# Side-chain preferences of an antibody Fv against a DUF2442 protein

The target was a DUF2442 domain-containing protein from Bacteroidota, possibly one domain of a longer chain. Its binding site spanned helices, strands and loops, mixing aromatic side chains with acidic ones.

Target sequence: MEIEVKKVWFADDHIFIQTVSGEERSHPLKWFPKLLNASIDERESYELSPFGIHWEKLDEDLSFEGFFS

Starting Fv: VH: EVQLVQSGAEVKKPGSSVKVSCKASGGNFKKDKFSWVRQAPGQGLEWMGGIIPILGRANYAQKFQGRVTITADESTSTAYMELSSLRSEDTAVYYCARSAVFRIGKSGSGVSWGQGTLVTVSS VL: NFMLTQPHSVSESPGKTVTISCTRSSGSIGSLGVYWYQQRPGSAPTTVIYRGINRPSGVPDRFSGSIDSSSNSASLTISGLKTEDEADYYCQSSDSYFKYSVFGGGTKLTVL

Predicted structure:
Amino acid sequence: MEIEVKKVWFADDHIFIQTVSGEERSHPLKWFPKLLNASIDERESYELSPFGIHWEKLDEDLSFEGFFS
Amino acid sequence: EVQLVQSGAEVKKPGSSVKVSCKASGGNFKKDKFSWVRQAPGQGLEWMGGIIPILGRANYAQKFQGRVTITADESTSTAYMELSSLRSEDTAVYYCARSAVFRIGKSGSGVSWGQGTLVTVSS
Amino acid sequence: NFMLTQPHSVSESPGKTVTISCTRSSGSIGSLGVYWYQQRPGSAPTTVIYRGINRPSGVPDRFSGSIDSSSNSASLTISGLKTEDEADYYCQSSDSYFKYSVFGGGTKLTVL
């Protein structure tokens, strides 16, 4: 079974993901200074892959493994 | 450069415990996954469990539940595996392995391995 | 709680291509949790494929990984075989949420 992320959003100084099955996971943004210090537009400019979330302009990525481990 | 250095070989009696250390350099210790894998003489690799230090919890293979404890010390950048109630079939080389789990990166090195620690259980 | 099954041994001549299979007994084999390791005698394993198809820096492009969902298997393919490729090869897969992991039984590759 592949993890398929449906939503990514930012709230309460956290980044959240939700899978198509409805599972939610989050990390504190303080763990990721490039995201913490980014503008709203920069945070929302990402691409999804089977491996995770990619912010090319920020040179940052977050793996799905890190969210689900 | 990521490096993992494990503690030295040990000889143990049945019924005792062993605690193997894995000191990490480079990378981000608290955000990496540290796994423990053993290999009995002439046998294959066997996953025992792992920990991501910043999350503070370990996961264990069912076979080792109740006998293995995996921990991490951020102040010394060292992961530990303790196996209790040792038996002769626990004689093996014990490896630690390290992978980046939060970041993927554009050029990855995959999983880094320690040099291994021979634990011999004999009476 | 699943097993990964690999052939015990494979052999092939220098310059040829070999494929080592890794079949998962239950649950879906996912590319996100599939790794391949090479281990020469007396040495720690080294990674040749991570996350299904990716090669670490320094691993030749003649090593490639693939997933076949219909047979629920992963494969390591080594083309242009060299005598230095003689080693034991292990696959590793994780559950869907990356909490648990399992190794295959290992495959001895002989290059004759």

Numbering runs sequentially along each chain, and binder residues are marked VH or VL. Every structure, and every gain, loss or tie described here, was estimated by computation rather than measured. Each variant was built on and compared with the best design up to that point, called the parent sequence.

## CDR-H3 and the neighboring loops

The first variant combined VH F102->Q, VH R103->Y and VL R51->Y, and was computed to be unfavorable. In the parent sequence, VH F102 lay against target H27, W31, F32 and G66, VH R103 formed salt bridges with target E60 and D61, and VL R51 rested on target F51. The variant could not be placed reliably. Lost aromatic packing or positive charge could have contributed, but their effects were inseparable.

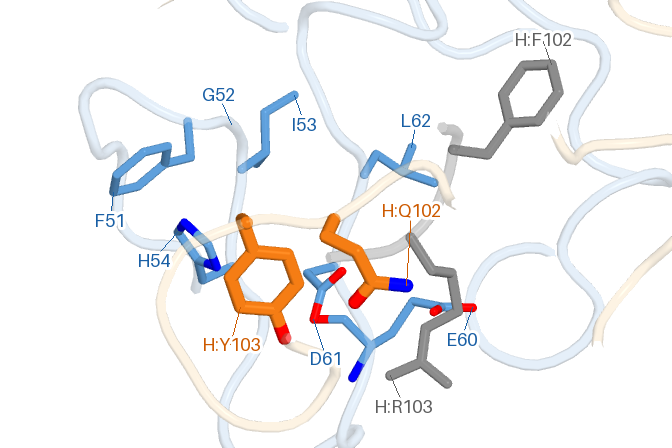
VH R103->Y and F102->Q are overlaid on the parent pose near target F51, E60 and D61, with old side chains gray, new ones orange and target residues blue. The close-ups each come from a single predicted structure, whose polar contacts are dashed; only those that persist from model to model count as bonds in the text.

Next came VH K31->R, VH I104->H and VL S28->W, together computed to be unfavorable. VH K31 had touched target W31 and hydrogen-bonded to its backbone, while VL S28 only grazed target M1. VH I104 had fitted against target F51 and S63, with a backbone hydrogen bond to D61. No dependable pose emerged, and no single replacement could be blamed.

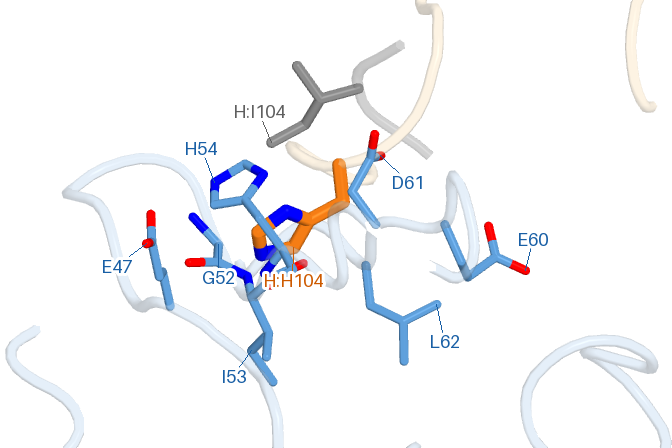
VH I104->H is superimposed on the parent pose beside target G52, I53, H54 and D61.

VL L32->V, in CDR-L1, was computed to be neutral. Leucine had contacted target P50 and F51, whereas the shorter valine scarcely reached F51, suggesting that this packing contributed little.

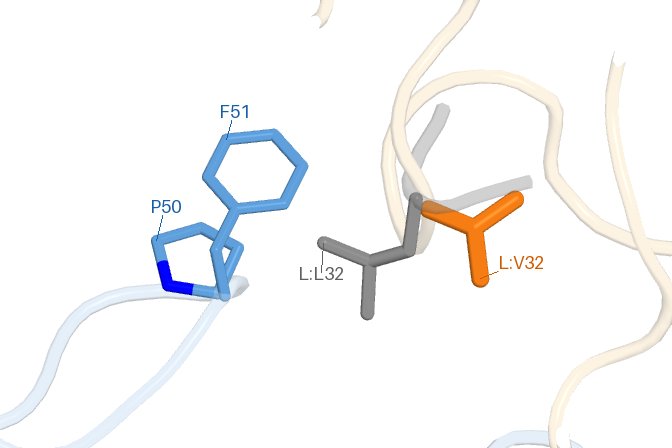
VL L32->V is shown with target P50 and F51.

Removing that side chain with VL L32->G also made no appreciable computed difference. Glycine kept no steady target contact, although nearby VL S31 now leaned on target E2. That may have compensated, but both replacements fitted the simpler view that the leucine was dispensable.

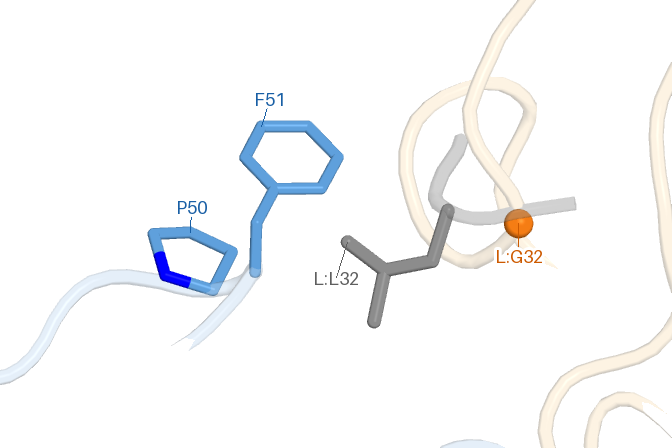
VL L32->G appears beside target P50 and F51.

On its own, VH F102->K was computed to be unfavorable. The phenylalanine had nestled among target H27, W31 and F32 while its backbone paired with that of target S63. With lysine, the binding geometry was uncertain. A flexible, charged chain was probably a poor substitute for a ring in these aromatic surroundings.

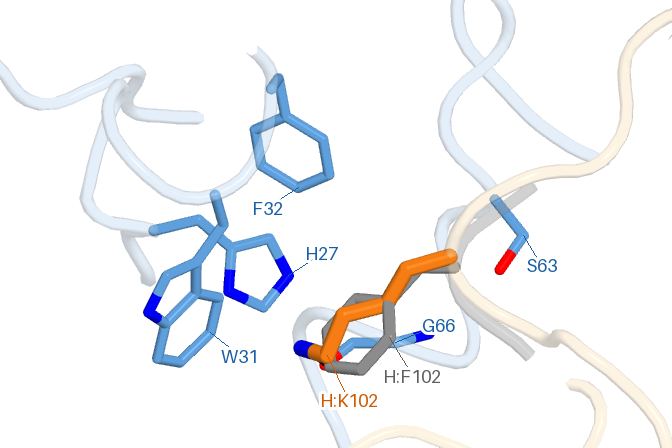
VH F102->K is drawn among target H27, W31, F32, S63 and G66.

For VH K33->T, V101->Q and R103->L together, the computed effect was unfavorable. VH K33 had formed a salt bridge with target E65, VH V101 had lain against the same glutamate, and VH R103 had paired with target E60 and D61. There was no trustworthy new pose. Removing positive charges opposite an acidic surface was a plausible cost, though the valine replacement may also have mattered.

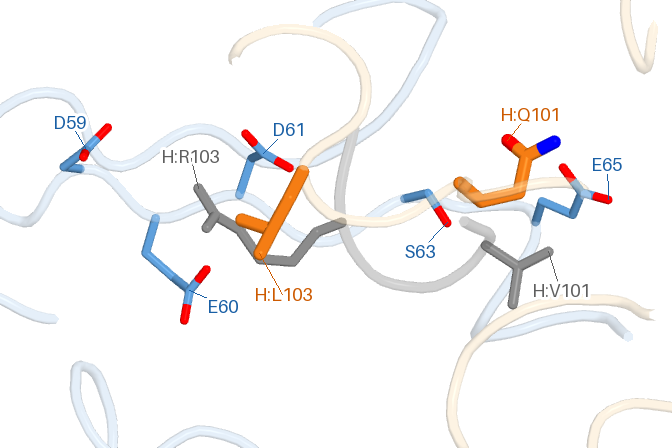
VH R103->L and V101->Q are laid onto the parent pose near target D59, E60, D61, S63 and E65.

## CDR-H1, CDR-H2 and the surface around target W31

The combination of VH N28->T, VH L55->F and VL Y97->G was computed to be strongly favorable and became the parent sequence. At VH 55 in CDR-H2, leucine had contacted only target W31, while phenylalanine also reached H27 and S69. VH 28 had no steady contact before or after.

In CDR-L3, VL Y97 had hydrogen-bonded to target E23 and rested against E23 and F68, whereas glycine merely brushed F68 and S69. Elsewhere, VH I104 gained packing against target G52 and D61. Broader aromatic contact was an appealing explanation, but none of these replacements was tested alone.

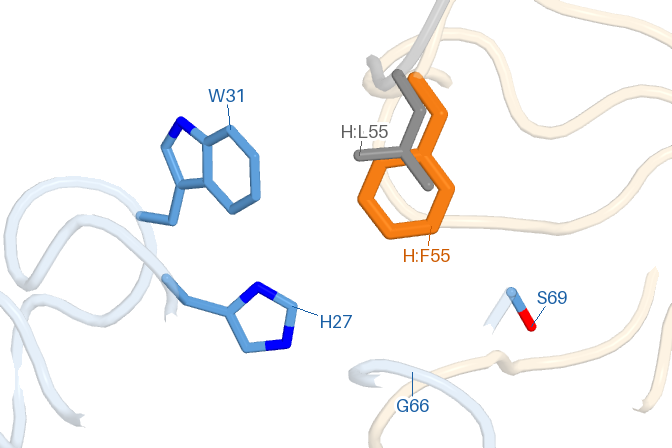
VH L55->F is shown with target H27, W31, G66 and S69.

At the adjacent position, VH I54->D was computed to be strongly unfavorable. Isoleucine had sat against target W31, and the aspartate variant had no reliable placement. It likely suffered from exchanging a nonpolar contact for a carboxylate, which is costly to strip of water.

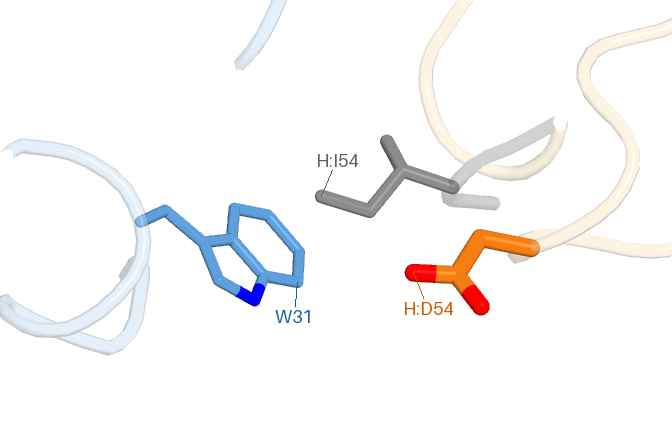
VH I54->D appears next to target W31.

VH K30->I, in CDR-H1, had a strongly favorable computed effect and was carried forward. Neither lysine nor isoleucine contacted the target consistently. VH R103 gained packing against target D61, but the contacts did not explain so large an improvement.

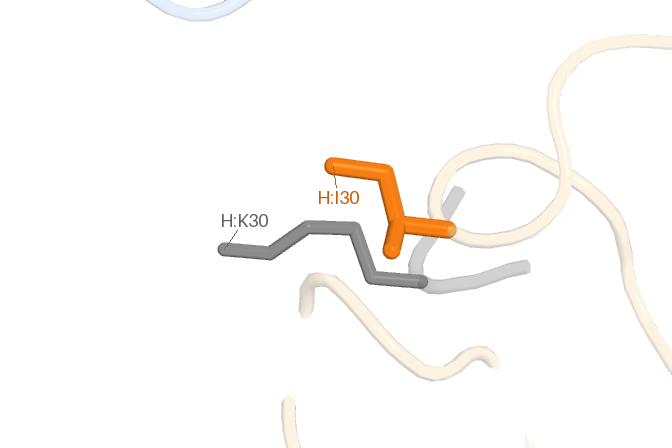
VH K30->I is shown with no target residue close enough to draw.

## Around target E65 and F51

VH S99->L, at the base of CDR-H3, was computed to be favorable and joined the parent sequence. Serine had made no steady contact, and leucine only skimmed target E65. However, VL R51 gained a salt bridge to target E65 and recovered its contact with F51, while VL F98 reached target F68. The benefit may therefore have been indirect, with the bulkier residue helping to position neighboring loops.

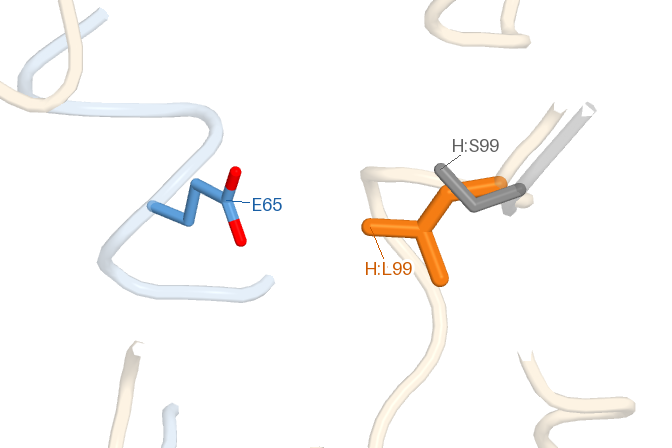
VH S99->L is drawn beside target E65.

The computed effect of VL S31->F was neutral, so it was not kept. Serine had lightly touched target E2 and F51, and phenylalanine settled against E2, P50 and F51. As with VL 32, the extent of packing from this part of CDR-L1 seemed to matter little.

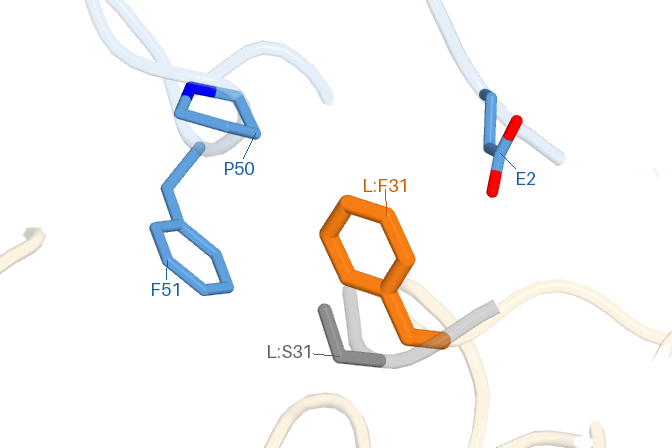
VL S31->F appears with target E2, P50 and F51.

In CDR-L2, VL R51->L was computed to be strongly unfavorable. Leucine preserved contact with target F51 but lost the salt bridge to E65. VH I104 also lost its packing against target G52 and D61 and its backbone hydrogen bond to D61, while VH R103 came near the like-charged target K34. Arginine apparently offered something nonpolar contact could not, probably charge pairing that also steadied CDR-H3.

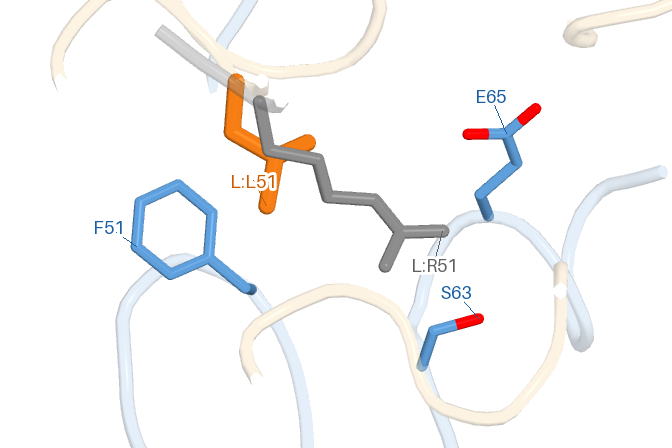
VL R51->L is shown near target F51, S63 and E65.

## CDR-H3, CDR-L3 and the target's N-terminus

A variant carrying VH K31->R, VH I104->R and VL F98->G was computed to be strongly unfavorable. In the parent sequence, VH K31 engaged target F32 and the W31 backbone, VH I104 fitted against target F51, G52, D61 and S63, and VL F98 covered target I3, E65 and F68. The new complex could not be modelled with confidence. Arginine may have fitted poorly in the isoleucine's place, but this variant could not isolate that effect.

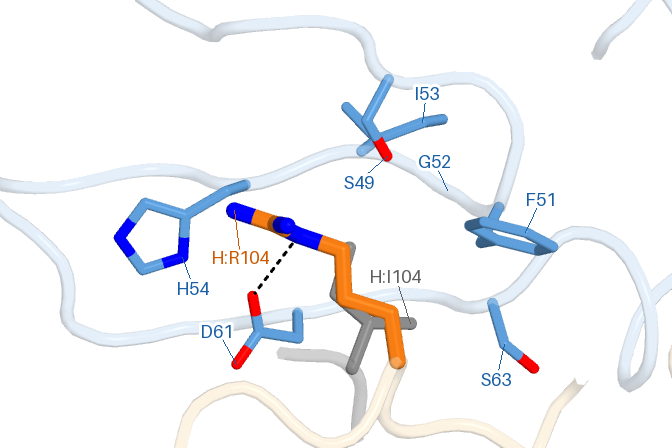
VH I104->R is drawn among target F51, G52, H54, D61 and S63.

VL S28->G was computed to be neutral and was set aside. A backbone hydrogen bond with target M1 gave way to a glancing contact, suggesting that this bond at the chain's end added little.

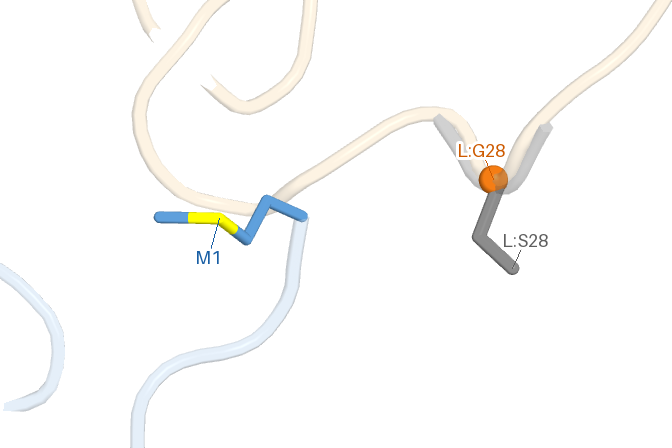
VL S28->G appears beside target M1.

Lengthening a CDR-H3 side chain with VH V101->L left the computed result essentially unchanged, and valine stayed. Leucine retained the backbone hydrogen bond to target S63 and the packing against E65, and also reached G66. The extra bulk was evidently tolerated without being useful.

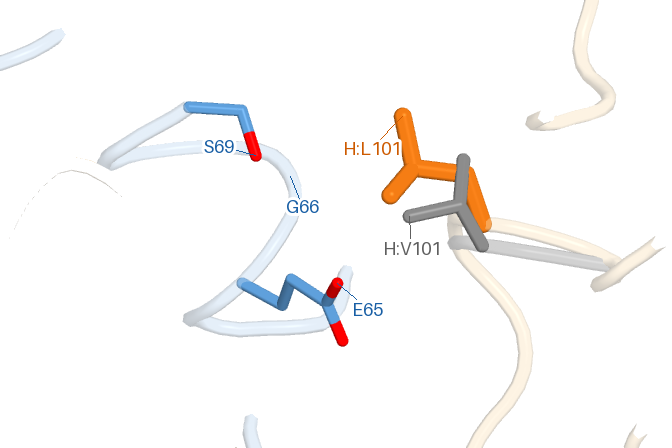
VH V101->L is shown with target E65, G66 and S69.

Tested alone, VL F98->G was computed to be unfavorable. Packing against target I3, E65 and F68 dwindled to faint contact with E65 and S69. VL L32 and R51 also lost target F51, VH K31 lost target F32, and VH R103 approached target K34. A new contact between VL K99 and target S69 did not make up the difference. The ring thus seemed to help seat the wider interface.

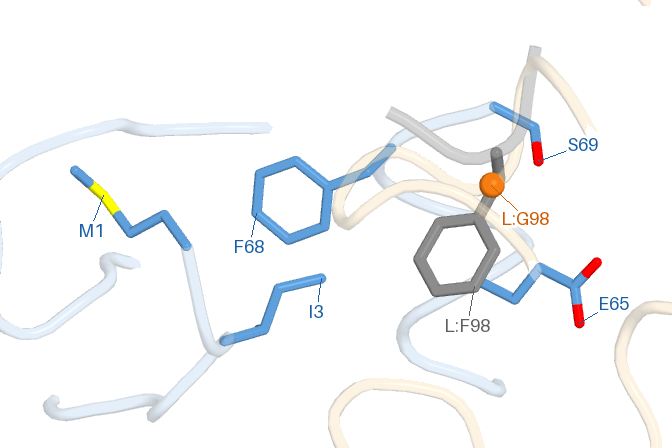
VL F98->G is drawn near target I3, E65, F68 and S69.

## The whole interface

The best design carried VH N28->T, K30->I, L55->F and S99->L, plus VL Y97->G. It was computed to be strongly favorable relative to the start, and its interface was predicted with confidence.

Final Fv: VH: EVQLVQSGAEVKKPGSSVKVSCKASGGTFIKDKFSWVRQAPGQGLEWMGGIIPIFGRANYAQKFQGRVTITADESTSTAYMELSSLRSEDTAVYYCARLAVFRIGKSGSGVSWGQGTLVTVSS VL: NFMLTQPHSVSESPGKTVTISCTRSSGSIGSLGVYWYQQRPGSAPTTVIYRGINRPSGVPDRFSGSIDSSSNSASLTISGLKTEDEADYYCQSSDSGFKYSVFGGGTKLTVL

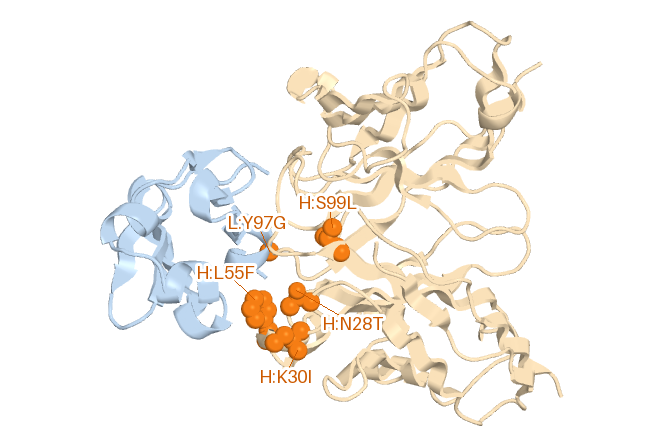
The final complex is shown with the target pale blue, the binder pale orange and side chains differing from the start as orange spheres.

For this target, the predictions favored nonpolar side chains against its aromatic patches: isoleucine at VH 54 against target W31, phenylalanine at VH 102 against target H27 and F32, and phenylalanine at VL 98 against target I3 and F68. Against the acidic surface they favored positive charge, most clearly VL R51 opposite target E65. VH K33, F55, R103 and I104 fitted the same pattern, although they were changed only in combinations. Hydrophobic residues at VH 30 and 99 were also preferred despite little or no direct contact.

The predictions argued against putting aspartate at VH 54 or lysine at VH 102, trading the VL 51 arginine for leucine, or stripping the ring from VL 98. The replacements tried at VL 28, 31 and 32 and at VH 101 were tolerated, but even those that added contact brought no predicted gain.